Interviewer: The target is an ATP-dependent zinc protease from Chitinophagales: MKKDFRHIIGRTDKVDFPELDLYNIEAKIDSGAYTSSIHCENVMAFYSQNDHYVSFTIYDKEMPITKEGKVFASKQVKNSFGQIEYRYSINTVINLFGENYIIELALTNRSSMKFPVLLGRKLLRDHFIVDVTRQNLSYREKIKKQVNAEKPYKPGTKKDRLQ

The starting binder is a nanobody: QVQLQESGGGLVQAGDSLRLSCAASGRTFSIIAMGWFRQAPGKEREFVAGILWSSDYTHYADFVKGRFTISRDNVKNTVYLQMNSLKPEDTAVYYCAAAVRNAKISGSEGYDYWGQGTQVTVSS

Folding the sequences together gives this model.
């Protein structure tokens, strides 16, 4: 019997990508999209030692940061001028509710900077139930844990917080 | 579409080391992560370690506490589990698993393909 243990996720959140060293990135839950995406620029594919890589520039708090990742998928698409372009995706890790999820991120150029990350159905299915009346549920849980870990030392309290 | 074959299990004494291997074949280009799970008699299968196929990112169950190391060899399409400082409670059948879709790294439901398992027995 399958145990149904899914988190409630709101309409937006602040998410972490530990492999990419990106933290508290604004994300919108977008059930209208299948594949999750991250806004980036200067997407350039290249080969290194028989592996296919992609270089891309993302914004962390308005600061441009260039990252590289191994290409997971590439897709030929036709732009509005009829030209063939390639769109790339990578696989990486997103931390949500203290748990690490494998996520495919399409590397896209989007006009909106408020939510650089869109979380699609490929991630949401089987793991999350969306409550459109809430936001930042994962982020608030993370901050609550950090505040609890930083509480002042109390005499007589058993502690194992060094080392 | 993906076939997994574990090897390297056996009988060892507490404190010993053992290295498990898992060779992947078939549509290996579709693999996004590999994991090791274990199942002791009378217990549910539990996560041991996971690794992204595309990077050096690894994730370990809390009970591992630095004793085990997961790694991969892209040329051989093989994932390894180096198990050090083995304890009798590590006795289990160890399963290799492959994910081809987005999934929680530590959740068995996220892994689509499974090996047959290899027995590890640690005597005191």

Where do they meet?

Designer: Mainly on the target's strands, around K70, F72, N91 to V93 and E99 to E104, with helix and loop residues alongside. The binder's CDR3 pairs backbone to backbone with target N100 and I102, while CDR1 and CDR2 cover neighbouring side chains. Numbering is sequential along each chain, not by an antibody scheme. Every structure and binding effect here is computed rather than measured.

Interviewer: What does S54N do in CDR2?

Designer: It is predicted to be tolerated, with no real change. Serine and asparagine both rest against target K70, and the amide finds no new partner. Binder Y57 loses touch with target P18. The starting design remains the parent, the one on which edits are made.

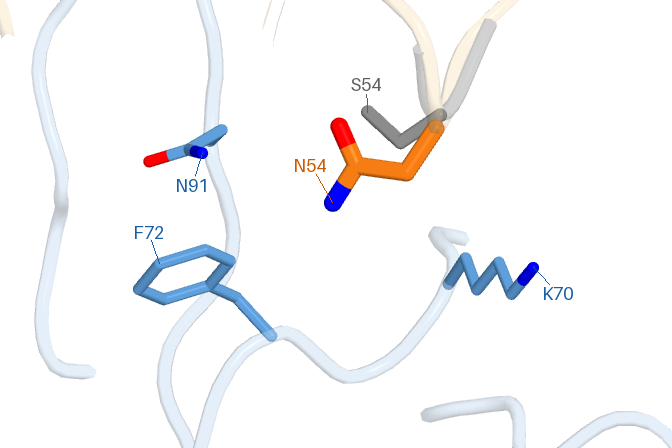
S54N near target K70, F72 and N91, with the old side chain gray, the new one orange and target residues blue. These views use one predicted model apiece and draw its polar contacts as dashes; the text goes by what most predictions agree on, which may be fewer bonds.

Interviewer: And N102D in CDR3?

Designer: That brings a large predicted gain and becomes the parent. The asparagine lies against target I102, I103 and K122. Aspartate keeps these contacts, reaches target L123 and hydrogen-bonds to the backbone of target E104, while its own backbone bonds to target H127. A carboxylate is a strong acceptor for backbone NH groups, and the nearby lysine may also favor its negative charge.

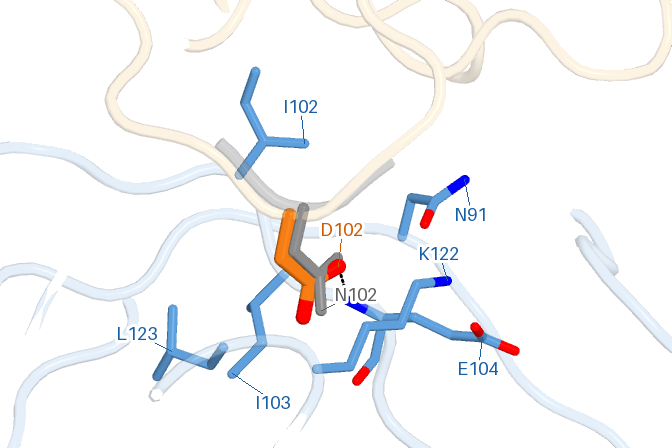
N102D among target I102, I103, E104, K122 and L123.

Interviewer: How does L52Y+A103W fare?

Designer: It is predicted to be severely damaging. In the parent, CDR2's L52 sits against target T92, V93 and I102, and CDR3's A103 pairs with the backbone of target I102. The variant cannot be placed reliably. Aromatic rings may crowd this close approach, but neither edit can be blamed alone.

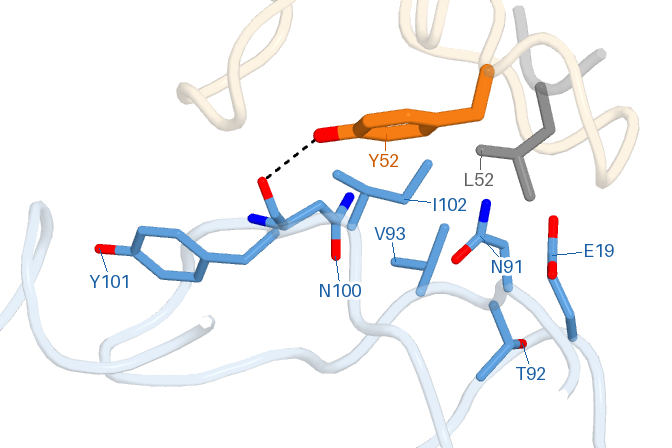
L52Y with target T92, V93 and I102.

Interviewer: What about I105Y+E109W, both in CDR3?

Designer: The result is a large predicted loss. Binder I105 pairs with the backbone of target N100 and contacts target I102, while binder E109 leans on target F5. No trustworthy arrangement emerges for the variant, so there are no new contacts to explain the loss or separate the edits.

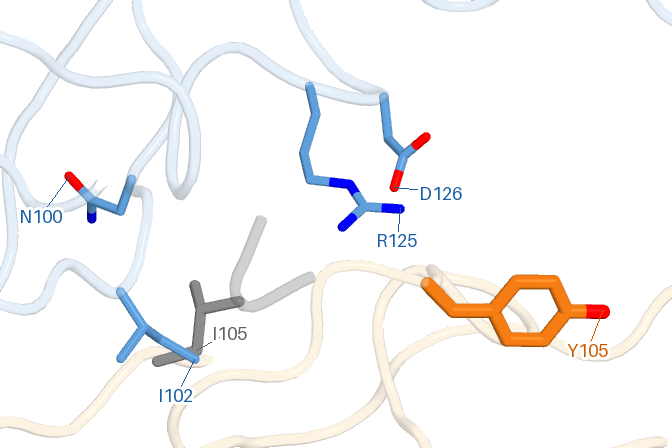
I105Y laid onto the parent's pose, near target N100, I102, R125 and D126.

Interviewer: And L52F by itself?

Designer: It is predicted to be highly damaging. Phenylalanine meets target T92, V93 and I102 just as leucine does, and binder Y57 comes away from target P18. That contact also disappears harmlessly with S54N, so it hardly explains the result. Perhaps a rigid ring fits this patch less well than a branched chain.

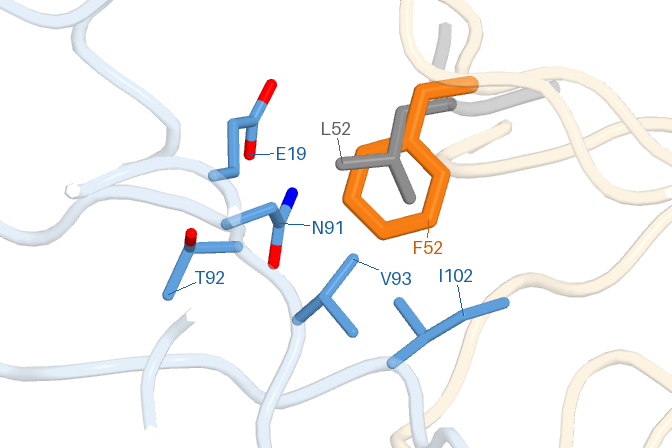
L52F beside target T92, V93 and I102.

Interviewer: What happens with L52K+K104T?

Designer: This trial gives a large predicted loss. Lysine puts a charge where binder L52 covers a mostly nonpolar patch, and threonine replaces a CDR3 lysine that lies along target Y101 and forms a salt bridge with target E99. Either could hurt, and the variant's placement is too uncertain to say more.

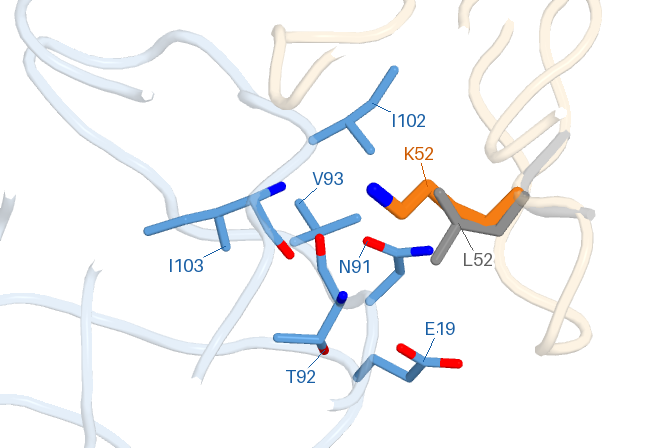
L52K laid onto the parent's pose, beside target E19, T92, V93 and I102.

Interviewer: What does A33G do in CDR1?

Designer: It is predicted to be advantageous and joins N102D in the parent. Alanine rests on target I102, whereas glycine only grazes it, and binder D102 also loses its contact there. Reduced contact doesn't explain a gain, so the cause is unclear.

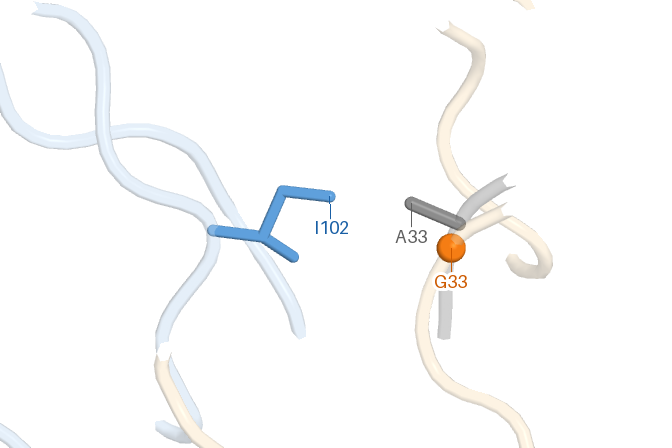
A33G next to target I102.

Interviewer: And I32K+M34V, in the same loop?

Designer: A predicted gain follows, and both are carried forward. Like isoleucine, lysine lies against target F72, N91 and I102, but it adds a hydrogen bond to target N91 and a salt bridge with target E104. That acid is now also close to binder D102, a repulsion the lysine may soften. Neither methionine nor valine at binder position 34 touches the target consistently, but the trial doesn't isolate either edit.

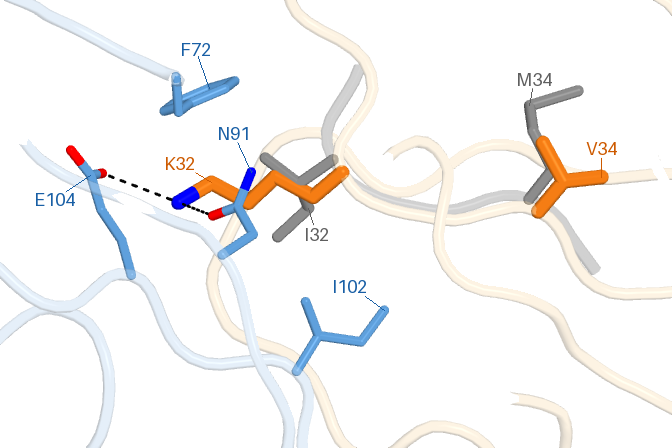
I32K+M34V with target F72, N91, I102 and E104.

Interviewer: How about K104L?

Designer: That is predicted to be very damaging. The salt bridge to target E99 and the contact with target Y101 vanish, and the binder shifts so that leucine meets target I102 and pairs with its backbone. Binder S55 and Y57 find new contacts, but binder K32 leaves target F72 and N91. The binder's K104 probably helps hold the paired strands in register.

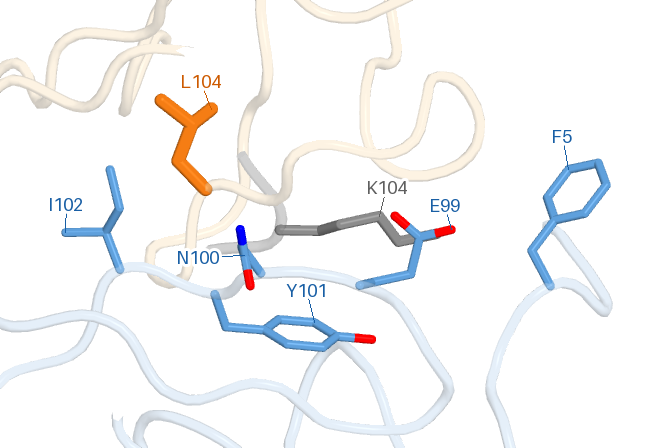
K104L near target E99, N100, Y101 and I102.

Interviewer: What comes of K32M?

Designer: The predicted effect is neutral, so the parent stays. Methionine gives up lysine's hydrogen bond and salt bridge but spreads onto target I103 and E104. Binder D102 escapes the charge of target E104 and bonds to target H127, while binder R101 nears the like-charged target R125 and binder L52 loses target I102. These changes may cancel.

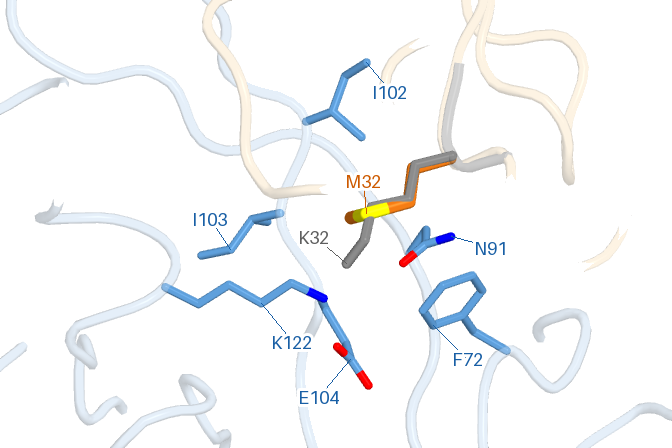
K32M among target F72, N91, I102, I103 and E104.

Interviewer: And Y57M+A99Y?

Designer: Together they produce a large predicted loss. In the parent, CDR2's Y57 covers target P18, E19 and V93 and hydrogen-bonds to target N100, while CDR3's A99 just brushes target I102. The variant has no dependable binding geometry. Removing the ring at binder position 57, adding one at 99, or both could be responsible.

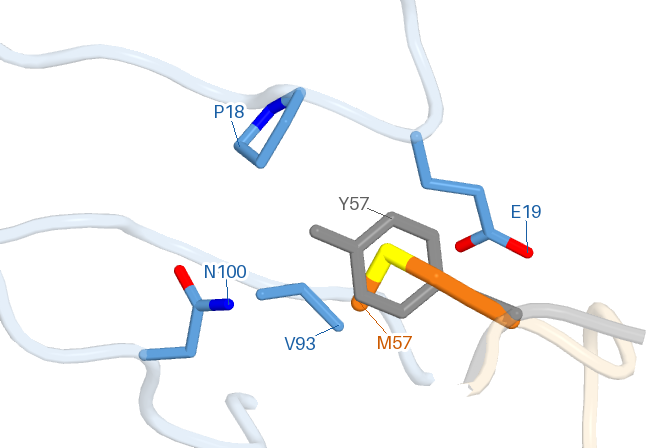
Y57M laid onto the parent's pose, with target P18, E19, V93 and N100.

Interviewer: What about G33A+Y57F?

Designer: The pair is predicted to be tolerated, without displacing the parent. Alanine restores contact with target I102. Phenylalanine still covers target P18, E19 and V93 but lacks the hydroxyl that bonds to target N100. This suggests the ring matters more than the bond, though the edits could mask each other.

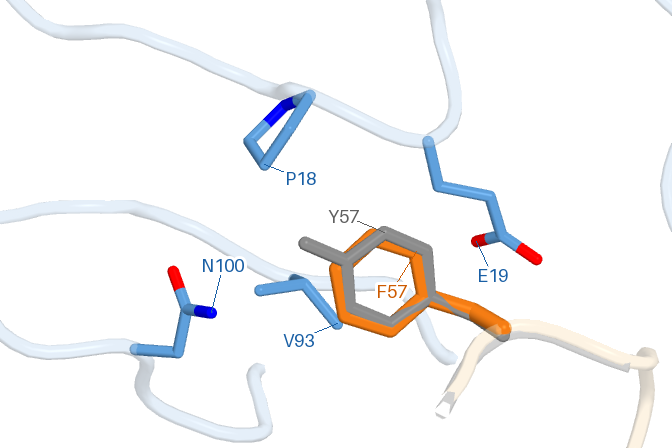
Y57F beside target P18, E19, V93 and N100.

Interviewer: And G33L+Y57F?

Designer: There is no appreciable predicted gain or loss, and the parent stands. Phenylalanine behaves as before. Leucine reaches target I102 while binder I105 loses its hold on that residue, so one contact may simply replace another. Binder position 33 apparently has room for a larger side chain.

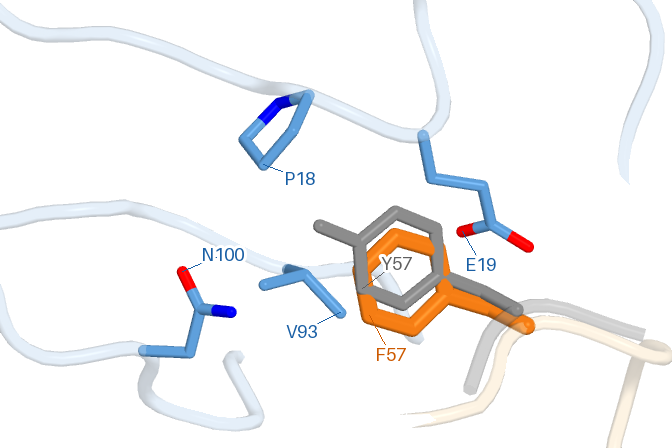
Y57F with target P18, E19, V93 and N100.

Interviewer: How does Y57W+A99I turn out?

Designer: It is predicted to be tolerated, about level with the parent, and isn't kept. Tryptophan lies against target E19, V93 and N100, without tyrosine's hydrogen bond or its contact with target P18. Isoleucine settles against target I102, which alanine scarcely reaches, and binder L52 loses target T92. In this pairing, a larger ring seems to cover the surface adequately.

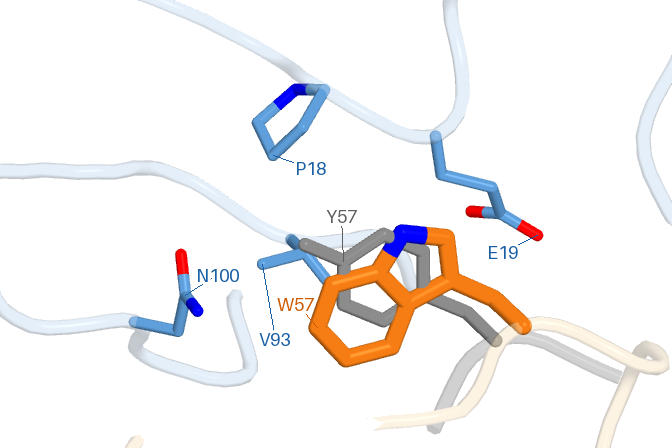
Y57W near target P18, E19, V93 and N100.

Interviewer: What does K32L+L52H do?

Designer: It is predicted to be damaging. Leucine keeps lysine's packing and adds target I103, but cannot make its polar bonds. Histidine leaves target V93 and I102, turning to hydrogen-bond with target E19 and the backbone of target N91. Binder R101 approaches target R125 as the repulsion between binder D102 and target E104 eases. Since methionine is tolerated at binder position 32, lost nonpolar contact at 52 is the likelier cause, though it isn't isolated.

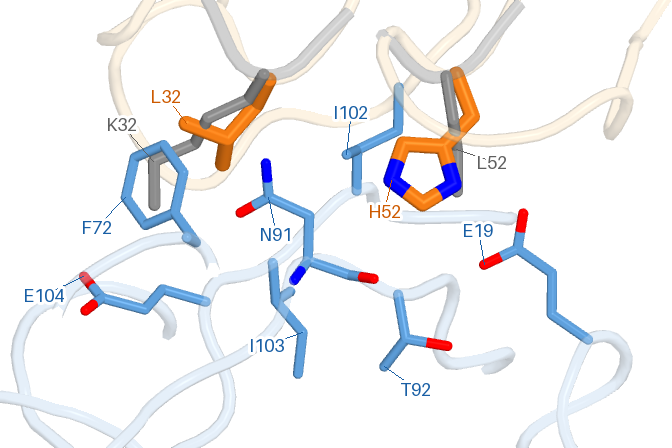
K32L+L52H among target E19, F72, N91, T92 and I102.

Interviewer: And K32Y?

Designer: Tyrosine is predicted to be tolerated, with no advantage, so lysine stays. The ring keeps contact with target F72, N91 and I102, extends over target I103 and E104, and hydrogen-bonds to target K122. Binder D102 also no longer sits close to the charge of target E104. Together these may compensate for lysine's lost bonds.

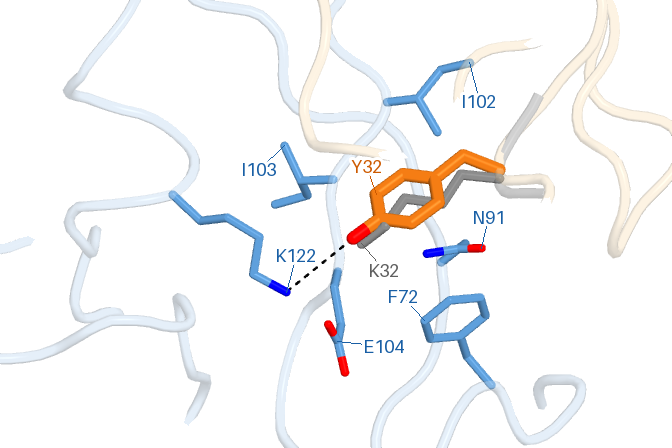
K32Y with target F72, N91, I102, E104 and K122.

Interviewer: What about E109Q in CDR3?

Designer: It is neutral in the predictions and isn't carried forward. In this parent the glutamate has no lasting contact with the target, and glutamine makes none either, so the charge probably matters little.

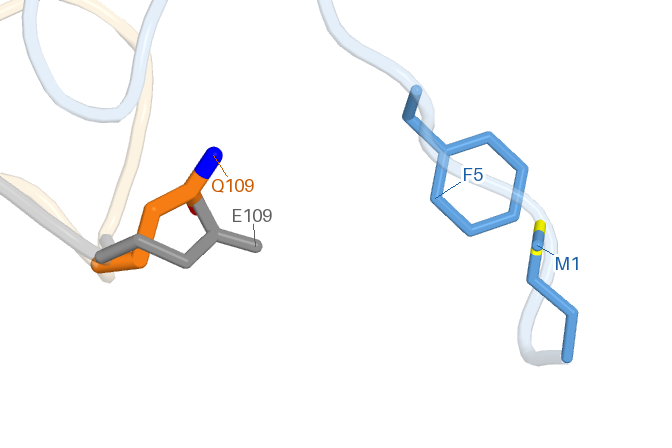
E109Q with target M1 and F5.

Interviewer: Which design comes out best overall?

Designer: The one carrying I32K+A33G+M34V+N102D, a large predicted gain over the start, with a confidently modelled interface. Its sequence is: QVQLQESGGGLVQAGDSLRLSCAASGRTFSIKGVGWFRQAPGKEREFVAGILWSSDYTHYADFVKGRFTISRDNVKNTVYLQMNSLKPEDTAVYYCAAAVRDAKISGSEGYDYWGQGTQVTVSS

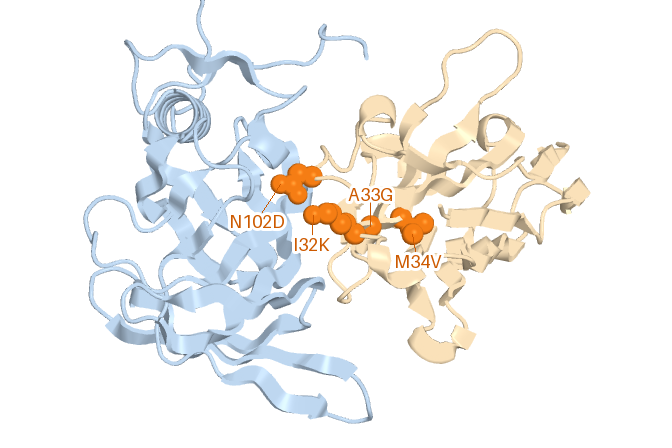
The final complex, with the target pale blue, the binder pale orange and the side chains changed by I32K+A33G+M34V+N102D as orange spheres.

Interviewer: So what does this target want from a binder?

Designer: The predictions favor a CDR3 that pairs with the target's strand, binder A103 with target I102 and binder I105 with target N100. They favor aspartate at binder position 102, the largest predicted gain, bonding to the backbone of target E104 and L123. Positive side chains flank it, with binder K104 meeting target E99 and binder R101 meeting target D126, though that arginine is never varied.

In CDR2 they favor leucine at 52, over target V93 and I102, and apparently an aromatic ring at 57. Binder position 32 accepts lysine, methionine or tyrosine, all able to cover target F72 and reach target E104. Glycine is favored at binder position 33, although alanine and leucine are tolerated alongside Y57F.

They argue against phenylalanine at binder position 52, and probably other replacements for that leucine, and against trading binder K104 for leucine. Large aromatics at binder positions 99, 103, 105 and 109 also call for caution, though each appears only in a paired edit.